# Designing a minibinder against a Ferroglobus methyltransferase

The target is methyltransferase type 11 from Ferroglobus.

Target sequence: MFFSEVYESWREIQYEKYEEILKRIEANGLSLGKFVLDLGSASGFLYDFLAERAAEVEIVALDVDKKSLMKNSSDHRVIADGDNLPFKKSVFDSLFCVDVAHLLDYLEFDCIKKEGTIVLALPARHKNVFEEILKNKRNCELVEKFVVNGREKELVALLKKL

Starting binder sequence: NKLKNAEDIKEFLKNIQKILKKILKKGGGLNEEERKKIEKVLKAIAEVLENVDDEDLLEKAKLILYYIKTQLGDVFDEIPDDFQDDPSYILR

Structure prediction before any mutation:
Amino acid sequence: MFFSEVYESWREIQYEKYEEILKRIEANGLSLGKFVLDLGSASGFLYDFLAERAAEVEIVALDVDKKSLMKNSSDHRVIADGDNLPFKKSVFDSLFCVDVAHLLDYLEFDCIKKEGTIVLALPARHKNVFEEILKNKRNCELVEKFVVNGREKELVALLKKL
Amino acid sequence: NKLKNAEDIKEFLKNIQKILKKILKKGGGLNEEERKKIEKVLKAIAEVLENVDDEDLLEKAKLILYYIKTQLGDVFDEIPDDFQDDPSYILR
Repeated sequence: MFFSEVYESWREIQYEKYEEILKRIEANGLSLGKFVLDLGSASGFLYDFLAERAAEVEIVALDVDKKSLMKNSSDHRVIADGDNLPFKKSVFDSLFCVDVAHLLDYLEFDCIKKEGTIVLALPARHKNVFEEILKNKRNCELVEKFVVNGREKELVALLKKL
Repeated sequence: NKLKNAEDIKEFLKNIQKILKKILKKGGGLNEEERKKIEKVLKAIAEVLENVDDEDLLEKAKLILYYIKTQLGDVFDEIPDDFQDDPSYILR
């Protein structure tokens, strides 16, 4: 009872965050394309969100935690370290890097196609990491920065791969 | 300090349990709703600690912290910052 009720509250907050992010992607004339990388996907809130909206995308769910991936509904689940992505260059049309970048040492976007959409989101308490990433990513154009409100204030950046 | 293994997660939960029990003993400044929420969390923690082989231990710990943060804001200020991060599954 307790855990199921709290989980649904958490799920609702995650869905509100993704809904705002998707609206901003569309408002900026960006798109997810067909192939989406969900970096640090856990049990797959992004997959569930997009599936409920009948989005026609292929999501690769990447996480180091096998247990979480076994609960993920994506057909394409990869157990891997986000600091050493096992993908060729220019494979994905978009990347979601949500609530994970503060735990990575070597975040890189080589596997994202030119003109691909990149979503970077971190809690505001990790603002220094968020800004450091934006400052150092010279292979990306910053399209918009905004704030979403959920369990806590989150900073979001939409980037376009150059 | 991240919550990387079962021992660290159990220590985290025991520390939360200790804090909440102290708050209940003081009694002052708690309304009935807040008291019920604290008792609900204590019950949830006890259930988790009784099931030492729980495969969802980390997820349950995160749900407990989330509940405290969103429903018991003043209590959350007494929780050490180390335990407030949402651990990344990528770094395991």

All structures here are computer models, so every effect on binding is a prediction and not a measurement.

## The face formed by helices 2 and 3

In trial 1, leucine in place of the binder's Lys40 probably makes no difference to binding. This helix 2 position rests against the target's Phe2 with either side chain, perhaps because lysine's hydrocarbon stem already supplies what the ring needs. New contacts elsewhere, from the binder's Tyr66 and Tyr89, bring no clear gain, and the starting design is kept.

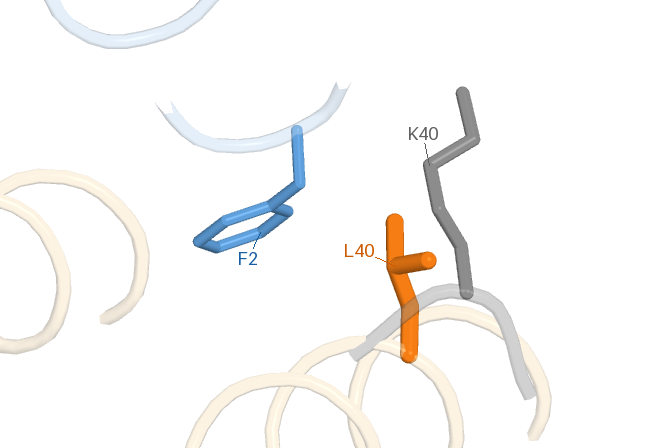
Leucine in place of Lys40 beside the target's Phe2, with the old side chain gray, the new one orange and target residues blue. In every panel, a dashed line is a polar contact in that particular model; the text follows the consensus of the predictions, so the two can differ.

Trial 2 puts isoleucine in place of both Ala44 and Leu63, and glutamate in place of Tyr67. With these in the sequence, predicted affinity is far lower, and the model cannot place the binder reliably. Originally, Ala44 on helix 2 meets the target's Phe2 and Phe3. On helix 3, Leu63 nestles among the target's Phe3, Val6, Tyr7 and Trp10, while Tyr67 covers its Phe2 and Val6. Branched side chains may fit this hydrophobic patch poorly, and burying a charge is costly, but no single change can be blamed. All are discarded.

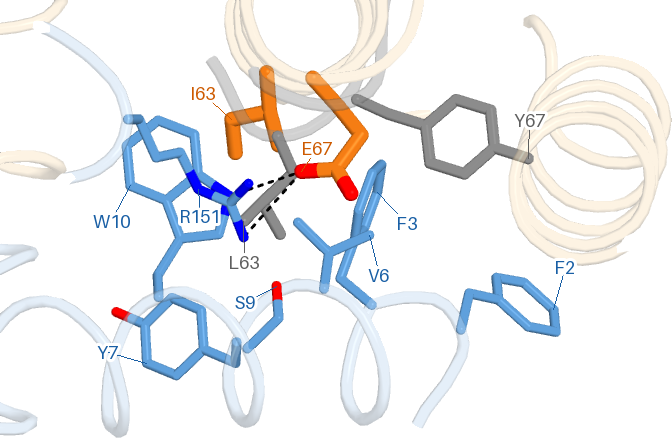
Isoleucine in place of Leu63 and glutamate in place of Tyr67, with target residues including Phe2, Phe3, Val6 and Trp10.

Trial 3 enters alanine in place of Val48, methionine in place of Glu59, glutamate in place of Asp86 and glutamine in place of Tyr89. The predicted effect is neutral. Ala48 only grazes the target's Phe3, which valine leaned against, and Met59 gives up a salt bridge to the target's Lys71. Positions 86 and 89, on helix 5, make at most faint contact before and after. The binder's Glu55 also loses a backbone hydrogen bond to the target's Lys67. These losses seem tolerable, but nothing is carried forward.

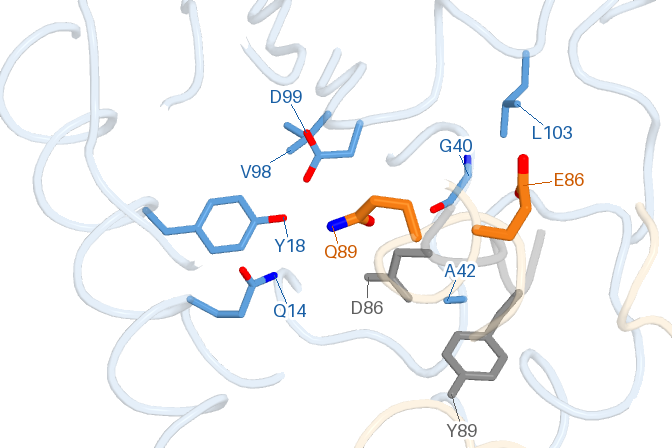
Glutamine in place of Tyr89 and glutamate in place of Asp86 near the target's Gly40, Ala42 and Leu103, with the old binder laid onto the new pose.

In trial 4, the binder with arginine in place of Lys62 is predicted to be comparable to the best design so far. The helix 3 lysine brushes the target's Trp10, whereas arginine finds no lasting partner. Elsewhere, the binder's Tyr89 gains contact with the target's Leu103, and its Gln84 loses a backbone hydrogen bond to the target's Arg125. Lysine stays.

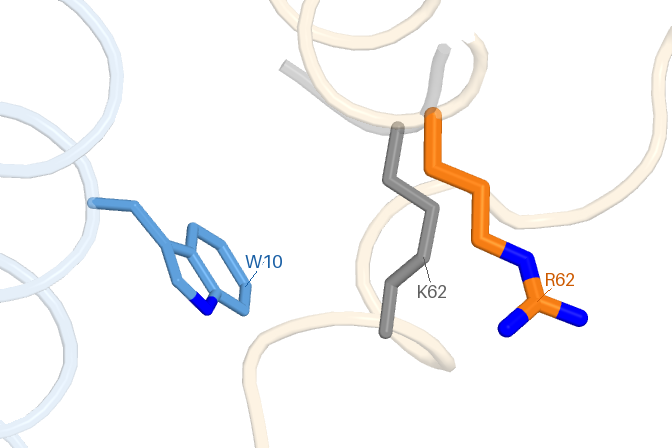
Arginine in place of Lys62, with the target's Trp10.

## Helix 3 and its surroundings

In trial 5, phenylalanine in place of Tyr66, glutamine in place of Thr70, valine in place of Asp82 and glutamate in place of Gln84 probably improve binding. The pose shifts. Phe66 keeps tyrosine's contacts with the target's Val6, Trp10 and Arg151 and also reaches its Ser9 and Ile13, while Gln70 lightly touches Ile13, which threonine did not. Position 82 on helix 4 stays out of contact, and Glu84, in a loop, loses the bond to the target's Arg125. A ring without a hydroxyl may settle better on this largely nonpolar surface, though the trial cannot divide the credit. This becomes the best design so far.

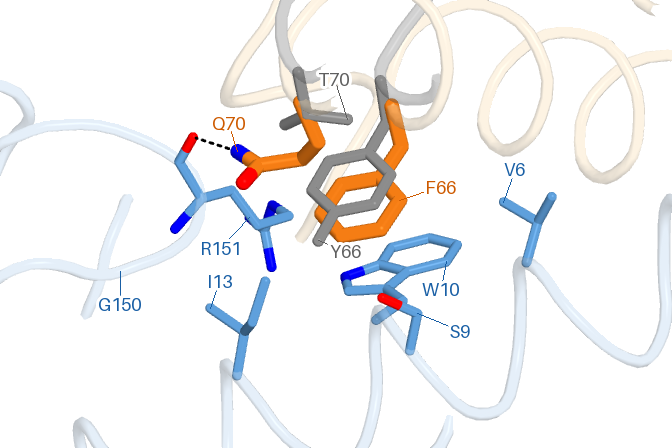
Phenylalanine in place of Tyr66 and glutamine in place of Thr70, with target residues including Trp10, Ile13 and Arg151.

Trial 6 puts methionine in place of Glu59 on its own, and affinity is expected to be unchanged. The salt bridge to the target's Lys71 again disappears with nothing replacing it. Exposed ion pairs often contribute little because water competes for both charges, which may be the case here. Glutamate is retained.

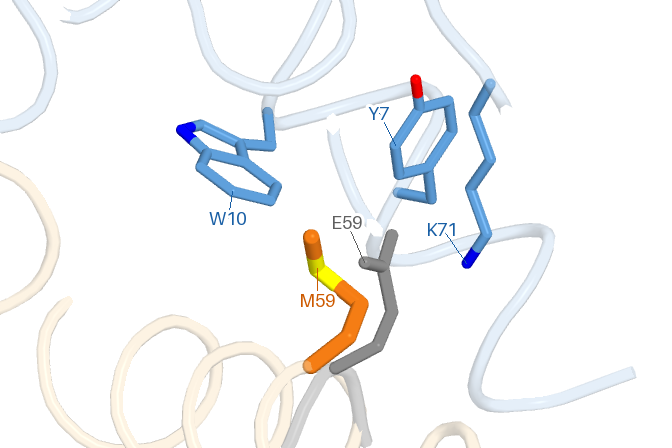
Methionine in place of Glu59, with the target's Tyr7, Trp10 and Lys71.

Trial 7 brings glutamate in place of Gly28, with a neutral effect on predicted binding. Neither residue at this binder loop position engages the target, so the new charge has no partner there. The change is dropped.

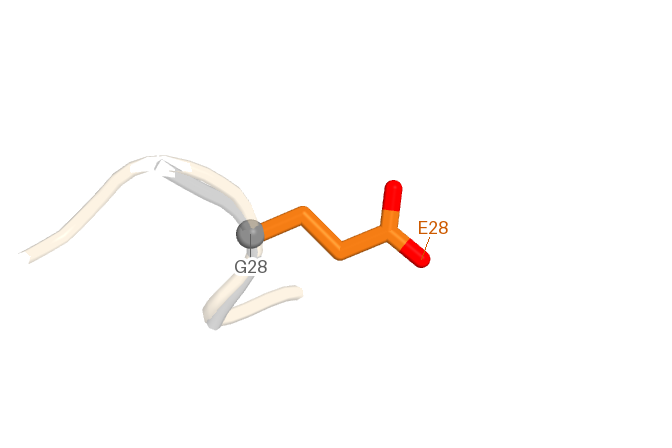
Glutamate in place of Gly28, with the old binder laid onto the new pose and no target residue close enough to draw.

In trial 8, the binder with phenylalanine in place of Ile64, leucine in place of Tyr67 and isoleucine in place of Tyr89 is predicted to bind far more weakly than the best design so far. No dependable pose emerges. Ile64 had sat against the target's Phe3 and Tyr67 against its Phe2 and Val6, while Tyr89 had no consistent contact. A ring at 64 may crowd the patch, and leucine at 67 may cover it too sparsely. Both this trial and trial 2 remove the ring at 67, which is suggestive, although neither isolates it. These changes are set aside.

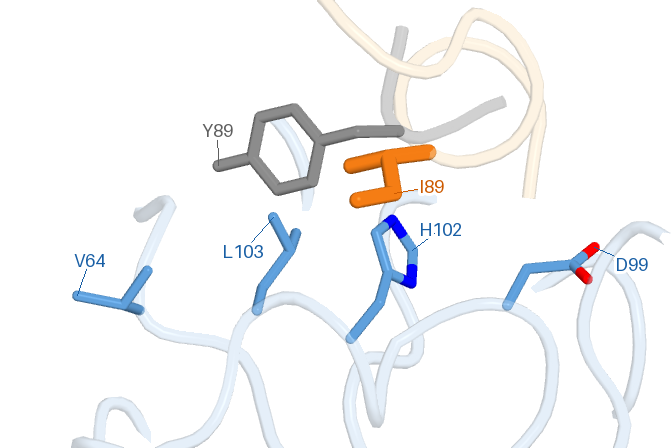
Isoleucine in place of Tyr89, with the target's Val64, Asp99, His102 and Leu103.

In trial 9, serine in place of Glu47 probably leaves binding as it is. The helix 2 glutamate only skims the target's Phe3, so the shorter serine loses little by falling out of reach. It is not adopted.

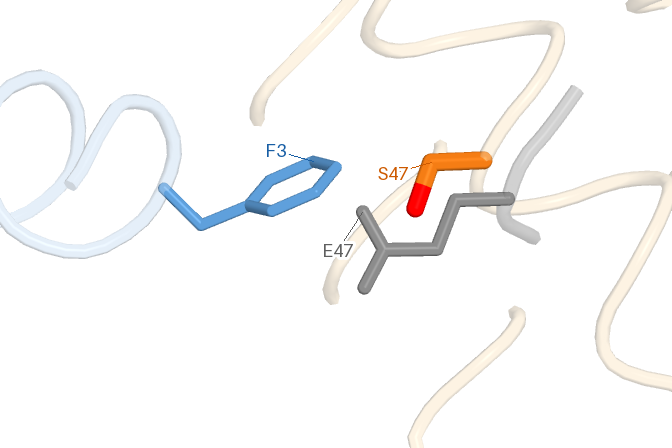
Serine in place of Glu47, with the target's Phe3.

## Helices 4 and 5 and the interface rim

Once trial 10 puts valine in place of Ile16, arginine in place of Lys62 and leucine in place of Pro80, predicted affinity is about the same. Arg62 now lies against the target's Trp10, where lysine had no lasting contact. Positions 16, on helix 1, and 80, on helix 4, remain clear of the target, while the binder's Ser88 gains a hydrogen bond to the target's His126. The best design so far stands.

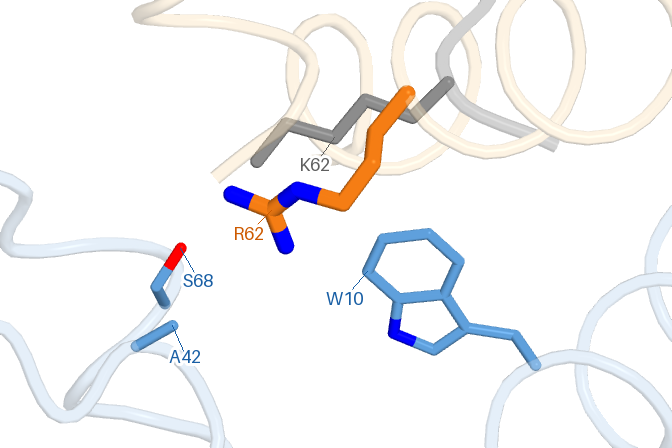
Arginine in place of Lys62, with the target's Trp10, Ala42 and Ser68.

Trial 11 combines arginine in place of Lys62, leucine in place of Pro80 and aspartate in place of Ser88. The predicted effect is favorable. The pose shifts, and these previously idle positions all engage. Arg62 meets the target's Trp10, and Leu80 its Arg125. On helix 5, Asp88 tucks against the target's His102, Leu103 and His126, forming a hydrogen bond with His126 and a salt bridge with Arg125. The gain comes despite like charges nearby: the target's Arg151 for Arg62, and its Glu152 for Asp88.

Comparison with trial 10 points to aspartate, whose carboxylate suits an arginine and histidine site, though it may need the accompanying changes, and position 16 also differs. The whole set is carried forward.

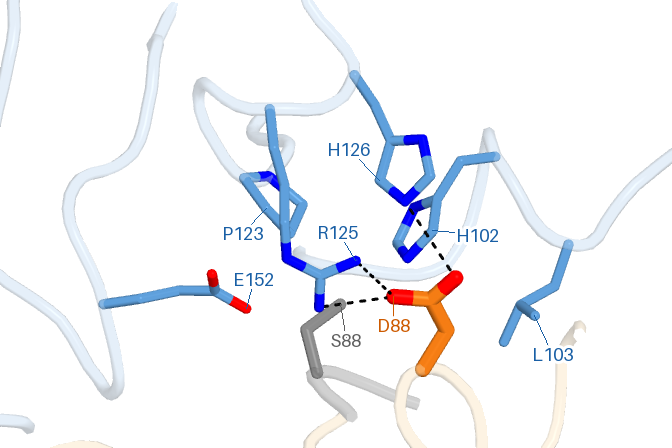
Aspartate in place of Ser88, with target residues including His102, Leu103, Arg125 and His126.

In trial 12, the binder with alanine in place of Val48, glutamate in place of Asp56, phenylalanine in place of Tyr67 and glutamine in place of Tyr89 is predicted to be a weaker hit than the best design so far. Phe67 still covers the target's Phe2 and Val6. However, Ala48 leaves the target's Phe3, Glu56 on helix 3 loses aspartate's salt bridge to its Lys71, and Gln89 keeps little of tyrosine's contact with its Leu103. The binder's Leu80 and Asp88 also lose packing, and new salt bridges from its Arg62 and Lys69 do not compensate. Ala48 and Gln89 were tolerated in trial 3, so their cost, if any, may depend on context. None is kept.

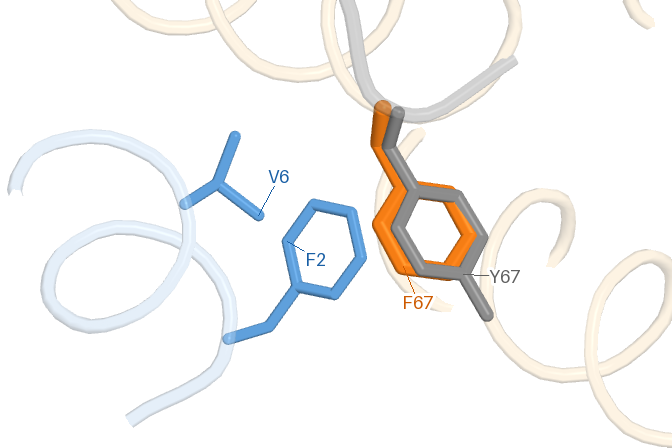
Phenylalanine in place of Tyr67, with the target's Phe2 and Val6.

In trial 13, asparagine in place of Ala44, aspartate in place of Glu59 and arginine in place of Lys60 probably make no difference to binding. Each does its predecessor's job: Asn44 contacts the target's Phe2 and Phe3, Asp59 pairs with its Lys71, and Arg60, on helix 3, leans on its Phe3. Position 44 apparently has room for more than alanine, but the design stays as it was.

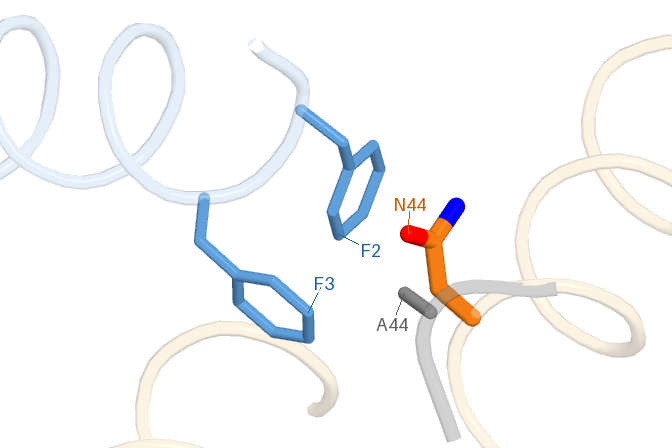
Asparagine in place of Ala44, with the target's Phe2 and Phe3.

## The polar flanks of the central helices

Once trial 14 puts glutamine in place of Lys69, affinity is predicted to be higher. The helix 3 lysine rests against the target's Glu152, while glutamine hydrogen-bonds to both Glu152 and the neighboring Arg151. A neutral amide can donate and accept hydrogen bonds, so it plausibly suits these opposite charges better than lysine, which attracts one and repels the other. Elsewhere, the binder's Leu58 gains contact with the target's Asp65 and its Arg62 bonds to the target's Ser68, while its Ala44 and Arg92 lose some packing. Gln69 joins the best design so far.

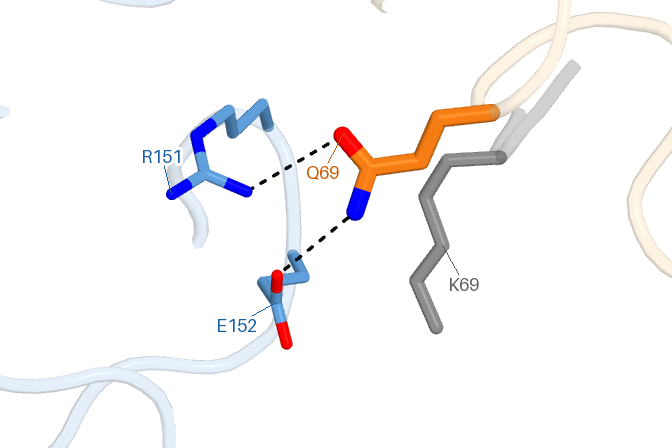
Glutamine in place of Lys69, with the target's Arg151 and Glu152.

Trial 15 enters lysine in place of Arg35, and the modeled effect is neutral. This helix 2 position keeps its charge and stays out of contact with the target. Arginine remains.

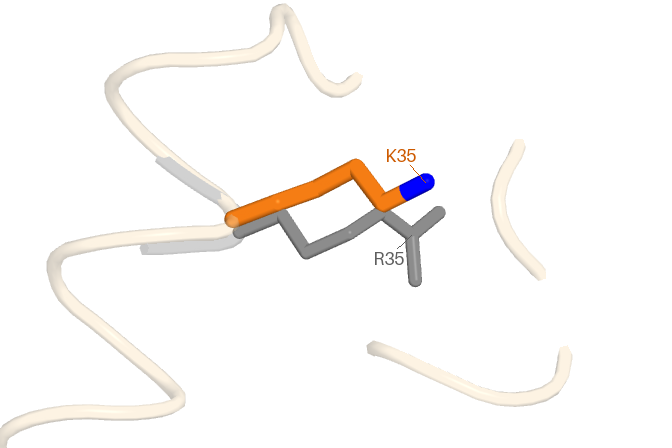
Lysine in place of Arg35, with no target residue close enough to draw.

In trial 16, the binder with methionine in place of Leu58 is predicted to be a stronger hit than the best design so far. Leucine on helix 3 presses against the target's Asp65, whereas methionine only grazes its Asp65 and Ser68, so local contacts do not explain the gain. The binder's Tyr89 newly reaches the target's Val64, hinting that the flexible methionine lets the interface resettle. The change is kept.

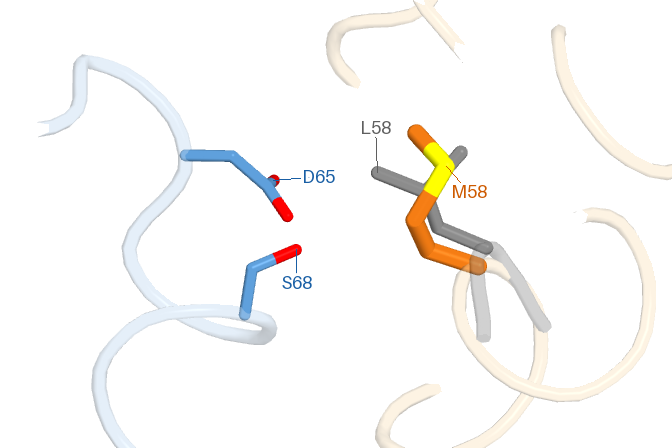
Methionine in place of Leu58, with the target's Asp65 and Ser68.

## The whole interface

The best design overall carries the changes from trials 5, 11, 14 and 16. It is predicted to bind far better than the starting design, with a confidently modeled interface.

Final binder sequence: NKLKNAEDIKEFLKNIQKILKKILKKGGGLNEEERKKIEKVLKAIAEVLENVDDEDLMEKARLILFYIQQQLGDVFDEILDVFEDDPDYILR

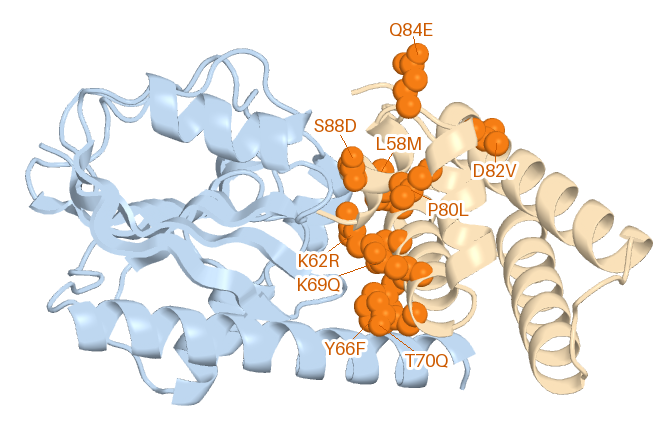
The final complex, with the target pale blue, the binder pale orange and side chains that differ from the start as orange spheres.

The predictions favor a hydrophobic core against the target's Phe2, Phe3, Val6, Tyr7 and Trp10. The binder supplies it with aliphatic Leu63 and Ile64 and aromatic Phe66 and Tyr67, backed by the more tolerant positions 40, 44, 48 and 60.

Around that core, they favor matched polar groups: a neutral amide at binder position 69 for the target's Arg151 and Glu152, and a carboxylate at 88 for its Arg125 and His126. In the final model, the binder's Gln70 and Leu91 also hydrogen-bond with the target's Arg151, and its Arg92 pairs with the target's Asp63. Flexible methionine is preferred to leucine at 58. The binder's Arg62, Leu80 and Tyr89 extend the packing, though their individual worth is unproven.

The main thing to avoid is reshaping positions 63, 64 and 67, especially removing the ring at 67, bearing in mind that this evidence comes from combined changes. Shortening Val48 while giving up the contacts of Asp56 and Tyr89 also looks unfavorable. The salt bridge from Glu59 appears dispensable, and the changes tried at binder positions 28, 35 and 47 offer no predicted gain.